Q: The target is a MerR family transcriptional regulator from Actinomycetes: MADSPNPADARLAIGEVAHLFGVTVGTVRSWERAGRISATRTPGGQRRFRRGDVEALLAQSAEASA

The starting antibody Fv, numbered sequentially along each chain, is: VH: QVQLQQPGAELVKPGASVKLSCKASGYTSSKSNTNWVKQRPGQGLEWIGNILPYLELPHYNEKFKNKATLTVDTSSSTAYMQLSSLTSDDSAVYYCANSDKGSYYWGQGTLVTVSA VL: DIVMTQAAPSVPVTPGESVSISCRSSKSVYYYYYKDLLYWFLQRPGQSPQLLIYRVSNRFSGVPDRFSGSGSGTAFTLRISRVEAEDVGVYYCLQSGHRSATFGAGTKLELK

Co-folded model of the target and the binder:
Amino acid sequence: MADSPNPADARLAIGEVAHLFGVTVGTVRSWERAGRISATRTPGGQRRFRRGDVEALLAQSAEASA
Amino acid sequence: QVQLQQPGAELVKPGASVKLSCKASGYTSSKSNTNWVKQRPGQGLEWIGNILPYLELPHYNEKFKNKATLTVDTSSSTAYMQLSSLTSDDSAVYYCANSDKGSYYWGQGTLVTVSA
Amino acid sequence: DIVMTQAAPSVPVTPGESVSISCRSSKSVYYYYYKDLLYWFLQRPGQSPQLLIYRVSNRFSGVPDRFSGSGSGTAFTLRISRVEAEDVGVYYCLQSGHRSATFGAGTKLELK
Repeated sequence: MADSPNPADARLAIGEVAHLFGVTVGTVRSWERAGRISATRTPGGQRRFRRGDVEALLAQSAEASA
Repeated sequence: QVQLQQPGAELVKPGASVKLSCKASGYTSSKSNTNWVKQRPGQGLEWIGNILPYLELPHYNEKFKNKATLTVDTSSSTAYMQLSSLTSDDSAVYYCANSDKGSYYWGQGTLVTVSA
Repeated sequence: DIVMTQAAPSVPVTPGESVSISCRSSKSVYYYYYKDLLYWFLQRPGQSPQLLIYRVSNRFSGVPDRFSGSGSGTAFTLRISRVEAEDVGVYYCLQSGHRSATFGAGTKLELK
């Protein structure tokens, strides 16, 4: 659960992103390597994804108006 | 505005596979979806699935999950649908349609005939 | 999955009359940022479908203003005022969701 003042700035782990899209972690990783979605790294090297970016791509796949 | 080019007809044998193409020209975006729709003669429209080229992410109607495979080639602005294990029930017109924020443009359809 | 019901398979009409076509969904589809991704299409005899209305009530470019859409939640209506001969064909509603979309079975508009 994101507690930040801006929910769009909350960070998601790669498994959470994969779950939201209904894809594998490997698929999300390939998207990140191709520049389709951006991640930052934790000190332990784990990818983190901005919730707002993930939600925008989900909306795009449902053809919602911006 | 976008125009979608589909082959007019495909004649195929039962048990085979066919790969249908949908080439976009004019203005298009990798963030616009390509939808695929089935219409048997005298019947209504059935949504098969779509694909978002930006993510190469397909979604399928559950009825077609084991029948259709959706892919894209973004370099040629062409979407593909492969239909496998064809039977006479697969004989239909197959439309592609490009949808994006308030628009929905249709190709002219490909008539697939499955005949021995 | 969502079921889209167009209760009338056909509607006879005299040119100049107004007609309403109904579309009802089995549940309200609420996508994260937007709701009511509901479209209306016309398929004239021998032609591909064409978009009339998007997001319930927005006329697509070039669609005459005698076409209007309304509704919310699970019940939606396409109204055609002063029907013309070129309006004959089959009208389909489509509800788009997060990972799927569903057409209604269609309503055929026929001249009497």

A: Every structure and outcome here is predicted by a model, with no binding measured.

Q: The first trial puts lysine in place of heavy Tyr54 and phenylalanine in place of light Tyr33. Tyr54 lies against target Arg36 and Leu57 and hydrogen-bonds to Arg36's backbone; Tyr33 touches target Glu55 and Ala59. Is this likely to hurt the interaction?

A: No, it is predicted to stay about the same, so the start remains the running best. The lysine keeps target Leu57 and a backbone hydrogen bond with Arg36, while the phenylalanine keeps only Glu55. Heavy Glu56 gains a salt bridge to target Arg36, perhaps offsetting the lost packing.

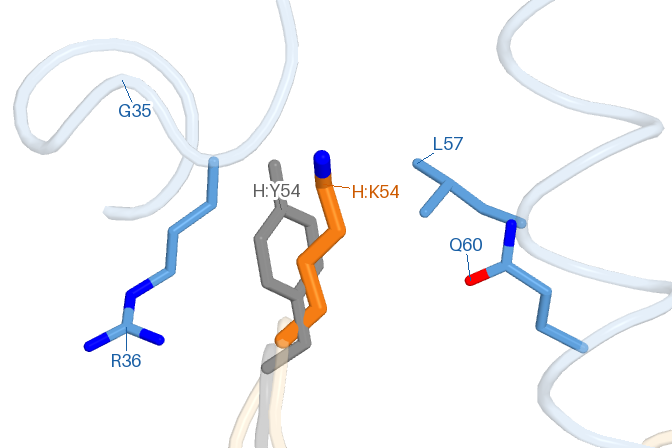
Lysine (orange) in place of heavy Tyr54 (gray), with target Arg36, Leu57 and Gln60 (blue). These views use one predicted model apiece and draw its polar contacts as dashes; the text follows the consensus of the predictions, so the two can differ.

Q: Is valine in place of heavy Leu55, with alanine in place of heavy Asp100, an upgrade? Leu55 nestles against target Phe21 and Trp31, its backbone hydrogen-bonding to Trp31. Asp100 grazes target Gln60.

A: No, it's a predicted downgrade, with no reliable placement on the target. Valine may be too short to reach both rings, though either edit could be responsible.

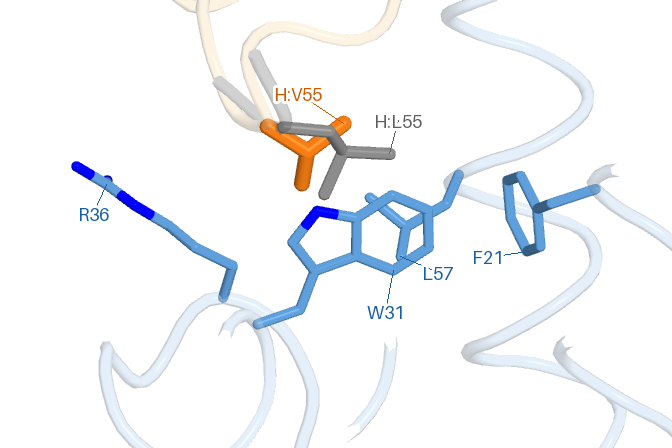
Valine in place of heavy Leu55, with target Phe21 and Trp31.

Q: Is the binder improved by tyrosine in place of that same heavy Leu55, plus leucine in place of light Ser96, which brushes target Ala62 and Glu63?

A: It appears not; predicted binding worsens. The complex is too uncertain to read contacts from, but tyrosine may fit poorly where leucine meets the target's rings.

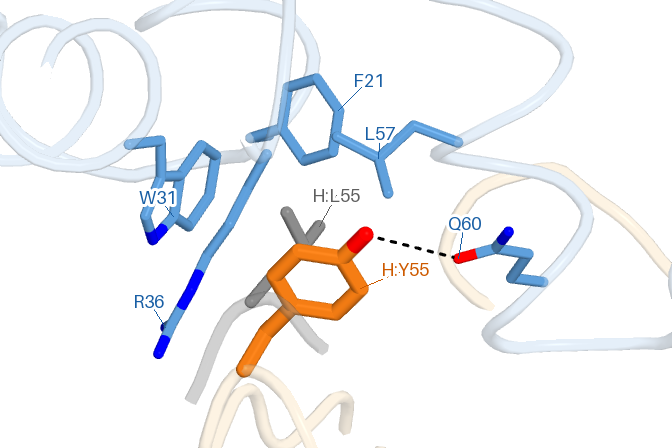
Tyrosine in place of heavy Leu55, with target Phe21, Trp31 and Arg36.

Q: Heavy Asn33 hydrogen-bonds to the backbone of target Gln60. Is tyrosine in its place, with methionine in place of heavy Leu55, likely to hurt?

A: Yes, the prediction is worse, and no clear binding arrangement emerges. Methionine is still hydrophobic, so leucine's shape, asparagine's hydrogen bond or both may matter.

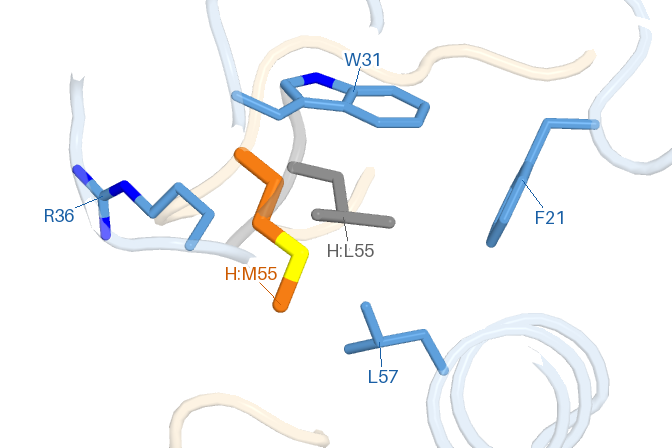
Methionine in place of heavy Leu55, overlaid on the earlier pose with target Phe21 and Trp31.

Q: Is aspartate in place of heavy Leu55 an upgrade when paired with lysine in place of light Tyr31, which has no consistent target contact?

A: No, it's a computed downgrade without a dependable structure. Burying a charge against target Phe21 and Trp31 would plausibly be costly.

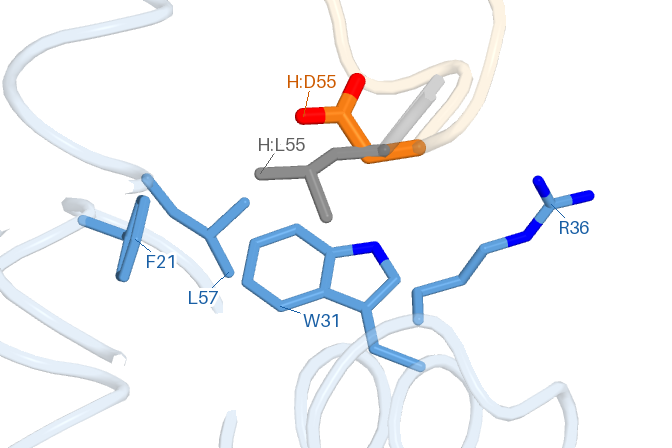
Aspartate in place of heavy Leu55, overlaid on the earlier pose with target Phe21 and Trp31.

Q: Is the binder improved by tyrosine in place of heavy Asn35 and asparagine in place of light Tyr32? Asn35 makes no lasting contact, while Tyr32 rests on target Glu55.

A: It appears not; modelled binding worsens and the pose is unresolved. Losing the ring against the target's helix could matter, as could crowding within the antibody from the new tyrosine.

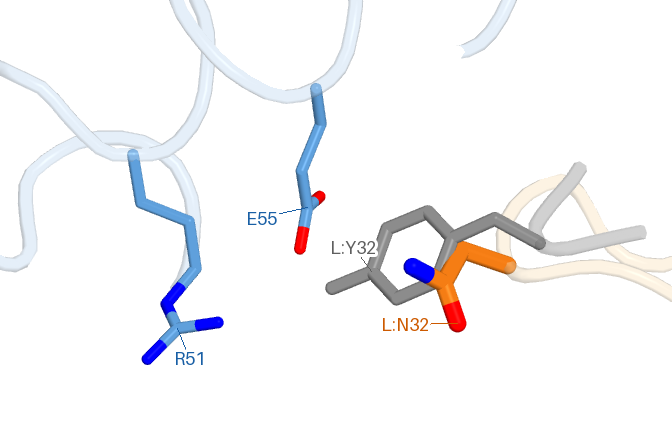
Asparagine in place of light Tyr32, with target Arg51 and Glu55.

Q: Light Arg99 hydrogen-bonds to the backbones of target His19 and Leu20. Is lysine in its place, with valine in place of heavy Leu55, likely to hurt?

A: Yes, it is expected to, and the binder's position becomes uncertain. Both edits are conservative, but lysine lacks arginine's forked hydrogen-bond donors and valine lacks leucine's reach, so either could contribute.

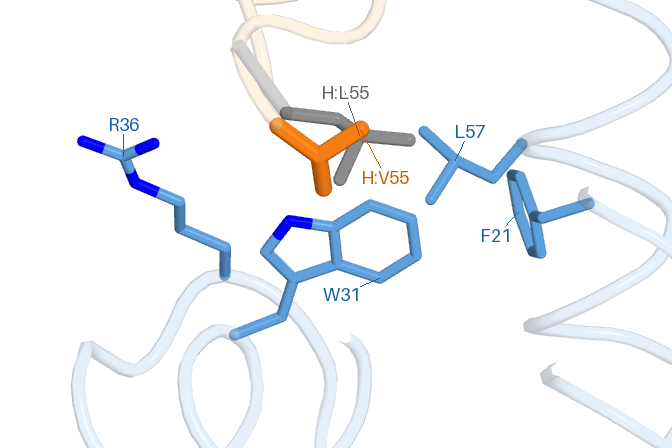
Valine in place of heavy Leu55, with target Phe21, Trp31 and Leu57.

Q: Is arginine in place of heavy Lys31, with serine in place of heavy Lys101, an upgrade? Lys31 meets target Gln60 through packing and a backbone hydrogen bond; Lys101 skims target Gln60, Glu63 and Ala66.

A: No, it's a predicted sideways move, and the start stays the running best. Arginine still touches and hydrogen-bonds to Gln60, and serine remains peripheral, though light His98 loses target Leu58. Neither lysine seems essential.

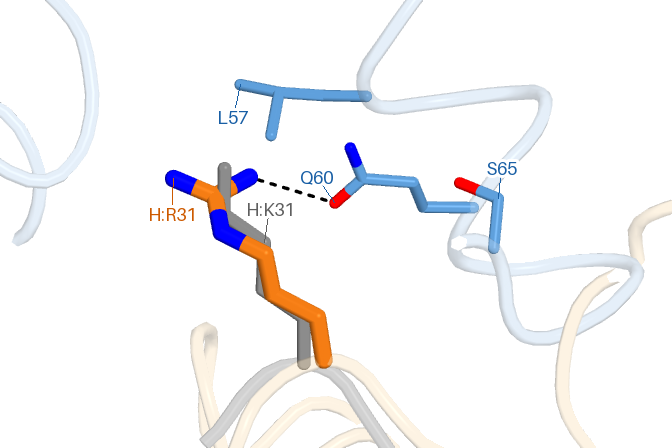
Arginine in place of heavy Lys31, with target Leu57, Gln60 and Ser65.

Q: Is the binder improved by glutamate in place of heavy Leu55, against the target's rings, and arginine in place of light Ser96, near target Ala62 and Glu63?

A: It appears not; computed binding worsens, leaving no trustworthy contacts. Like aspartate, glutamate probably suits the aromatic patch poorly, although the arginine may share the blame.

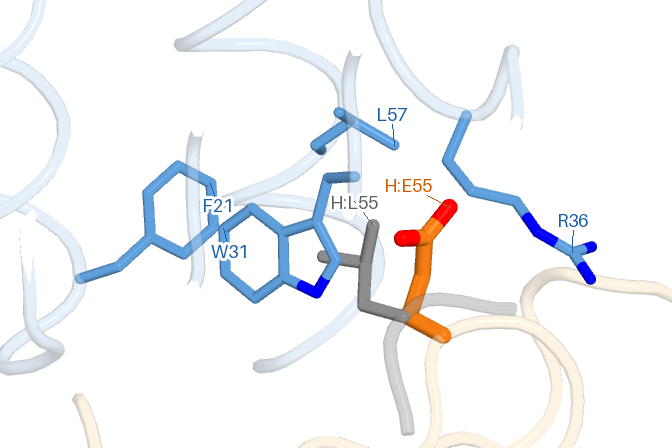
Glutamate in place of heavy Leu55, overlaid on the earlier pose with target Phe21 and Trp31.

Q: Is phenylalanine in place of heavy Leu52, with leucine in place of light Tyr34, likely to hurt? Leu52 touches target Gln60 and Ser61; Tyr34 has no regular target partner.

A: No, it is predicted to help greatly, and both edits enter the running best. Phenylalanine keeps those contacts and also reaches target Leu57, although heavy Lys31 loses its backbone hydrogen bond. The larger ring plausibly covers more hydrophobic helix surface. Light Leu34 makes no steady contact, but could help indirectly.

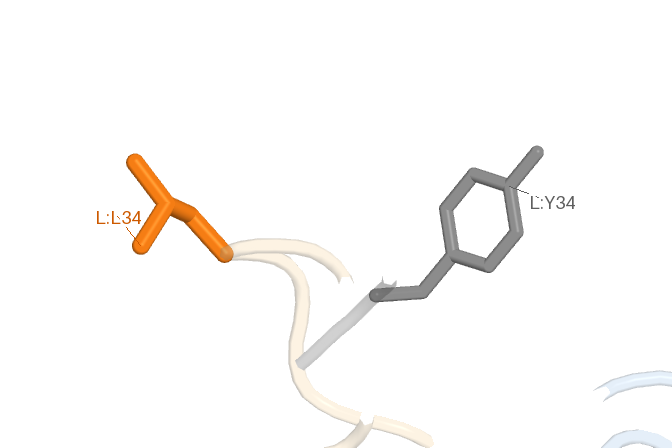
Leucine in place of light Tyr34, with the old binder overlaid on the new pose and no target residue near enough to draw.

Q: Is tyrosine in place of light Ser96, with arginine in place of light Gly97, an upgrade over this running best? Both old residues graze target Ala62, and the serine also Glu63.

A: Yes, it's a predicted upgrade, and both edits carry forward. Tyrosine lies against Glu63, which gains a hydrogen bond from heavy Asn33, while arginine only brushes Ala62. The ring may steady this target loop, though its effect isn't isolated.

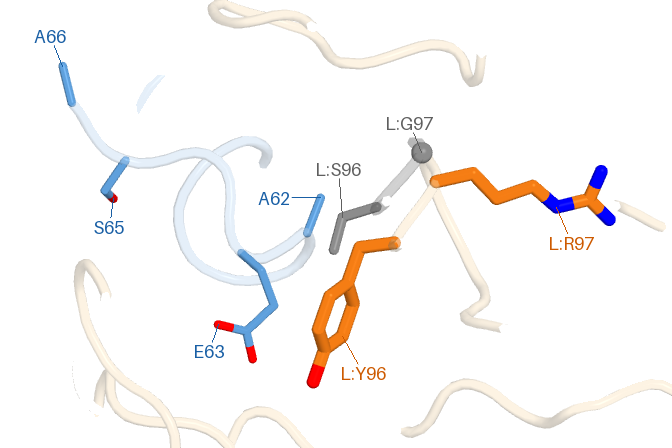
Tyrosine and arginine in place of light Ser96 and Gly97, with target Ala62 and Glu63.

Q: Is the binder improved by tryptophan in place of heavy Tyr54 and tyrosine in place of heavy Leu57? Tyr54 contacts target Arg36 and Leu57; heavy Leu57 sits against target Phe21 and Trp31.

A: It appears not; predicted binding worsens sharply. Tryptophan keeps Arg36 but loses target Leu57. The new tyrosine hydrogen-bonds to Phe21's backbone and trades Trp31 for target Val23. Target Glu63 also switches from heavy Asn33 to light Tyr39. The new contacts apparently cannot repay the lost hydrophobic packing.

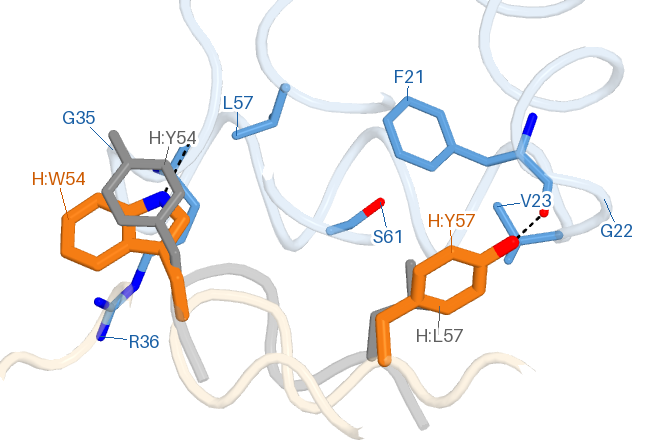
Tryptophan and tyrosine in place of heavy Tyr54 and Leu57, with target Phe21, Val23, Arg36 and Leu57.

Q: Heavy Ser99 hydrogen-bonds to target Glu63. Is isoleucine in its place, again with tryptophan in place of heavy Tyr54, likely to hurt?

A: Yes, modelled binding suffers. Isoleucine's side chain cannot make that bond, and tryptophan again misses target Leu57. The binder shifts, losing hydrogen bonds from heavy Asn33 to target Gln60 and light Arg99 to target His19, so the cost seems to spread across both chains.

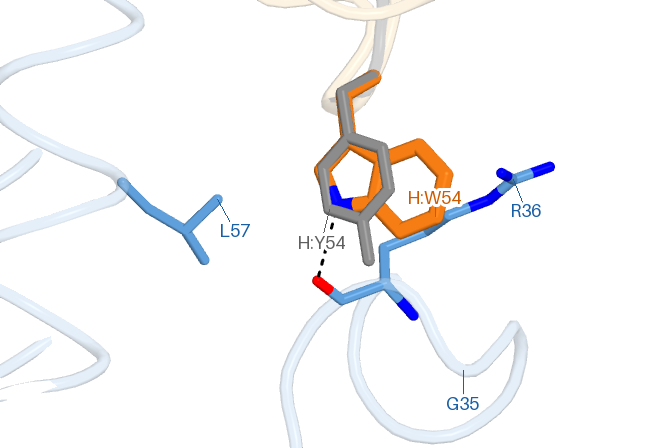
Tryptophan in place of heavy Tyr54, with target Gly35, Arg36 and Leu57.

Q: Is asparagine in place of heavy Phe52, with phenylalanine in place of light Tyr96, an upgrade? Phe52 covers target Leu57, Gln60 and Ser61, and Tyr96 meets target Glu63.

A: No, it's a large predicted downgrade, with no convincing pose. Small, polar asparagine probably cannot cover the helix as a ring does, and the missing tyrosine hydroxyl may also count.

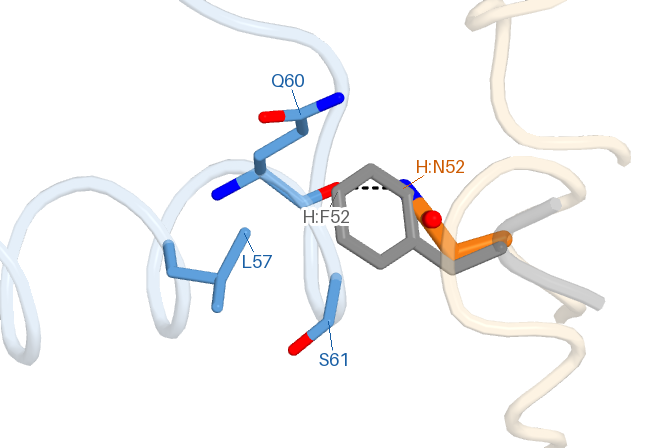
Asparagine in place of heavy Phe52, with target Leu57, Gln60 and Ser61.

Q: Is the binder improved by isoleucine in place of heavy Glu56, which lacks a steady contact, and serine in place of light Tyr96, which leans on target Glu63?

A: It appears not; computed binding is far worse. Serine hydrogen-bonds to the backbone of target Ala62, while Glu63 loses both the ring and its bond to heavy Asn33, finding other partners. That suggests the tyrosine organizes this loop, though isoleucine, also without steady contact, could act indirectly.

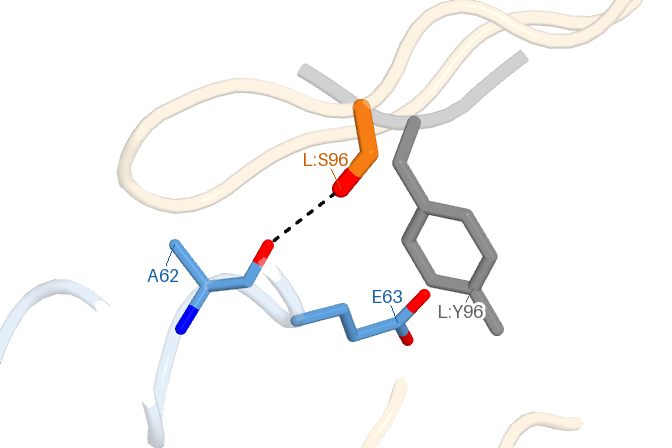
Serine in place of light Tyr96, with target Ala62 and Glu63.

Q: Is tyrosine in place of heavy Leu55, with aspartate in place of light Tyr33, likely to hurt? Leu55 still meets target Phe21 and Trp31; Tyr33 touches target Glu55 and Ala59 and hydrogen-bonds to Glu55's backbone.

A: Yes, it is predicted to hurt badly, and the complex cannot be placed reliably. Aspartate may repel Glu55, and tyrosine may again fit the aromatic patch poorly.

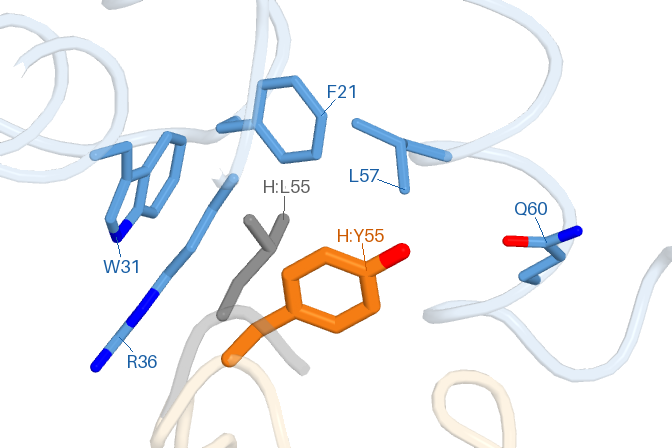
Tyrosine in place of heavy Leu55, overlaid on the earlier pose with target Phe21 and Trp31.

Q: Which design is best overall?

A: The one with heavy Phe52 and light Leu34, Tyr96 and Arg97, predicted to be far better than the start: VH: QVQLQQPGAELVKPGASVKLSCKASGYTSSKSNTNWVKQRPGQGLEWIGNIFPYLELPHYNEKFKNKATLTVDTSSSTAYMQLSSLTSDDSAVYYCANSDKGSYYWGQGTLVTVSA VL: DIVMTQAAPSVPVTPGESVSISCRSSKSVYYYYLKDLLYWFLQRPGQSPQLLIYRVSNRFSGVPDRFSGSGSGTAFTLRISRVEAEDVGVYYCLQYRHRSATFGAGTKLELK

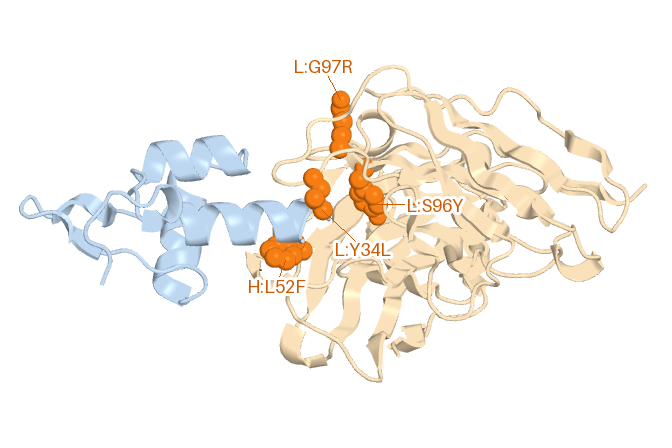
The final complex, with the target pale blue, the binder pale orange and side chains changed from the start as orange spheres.

Q: What does this target want from a binder?

A: The predictions favor leucines at heavy 55 and 57 against target Phe21 and Trp31, with heavy Phe52 and Tyr54 both reaching target Leu57. They also favor tyrosines against the target's glutamates: light Tyr32 and Tyr33 at Glu55, and light Tyr96 at Glu63. Small polar heavy Asn33 and Ser99 hydrogen-bond to Glu63, while Asn33 and light Arg99 hold the target's backbone.

They disfavor replacing heavy Leu55, even conservatively, enlarging heavy Tyr54 to tryptophan, or exchanging the rings at heavy 52 and light 32, 33 or 96 for small polar residues. Every trial pairs two edits, so each single-position preference remains an inference.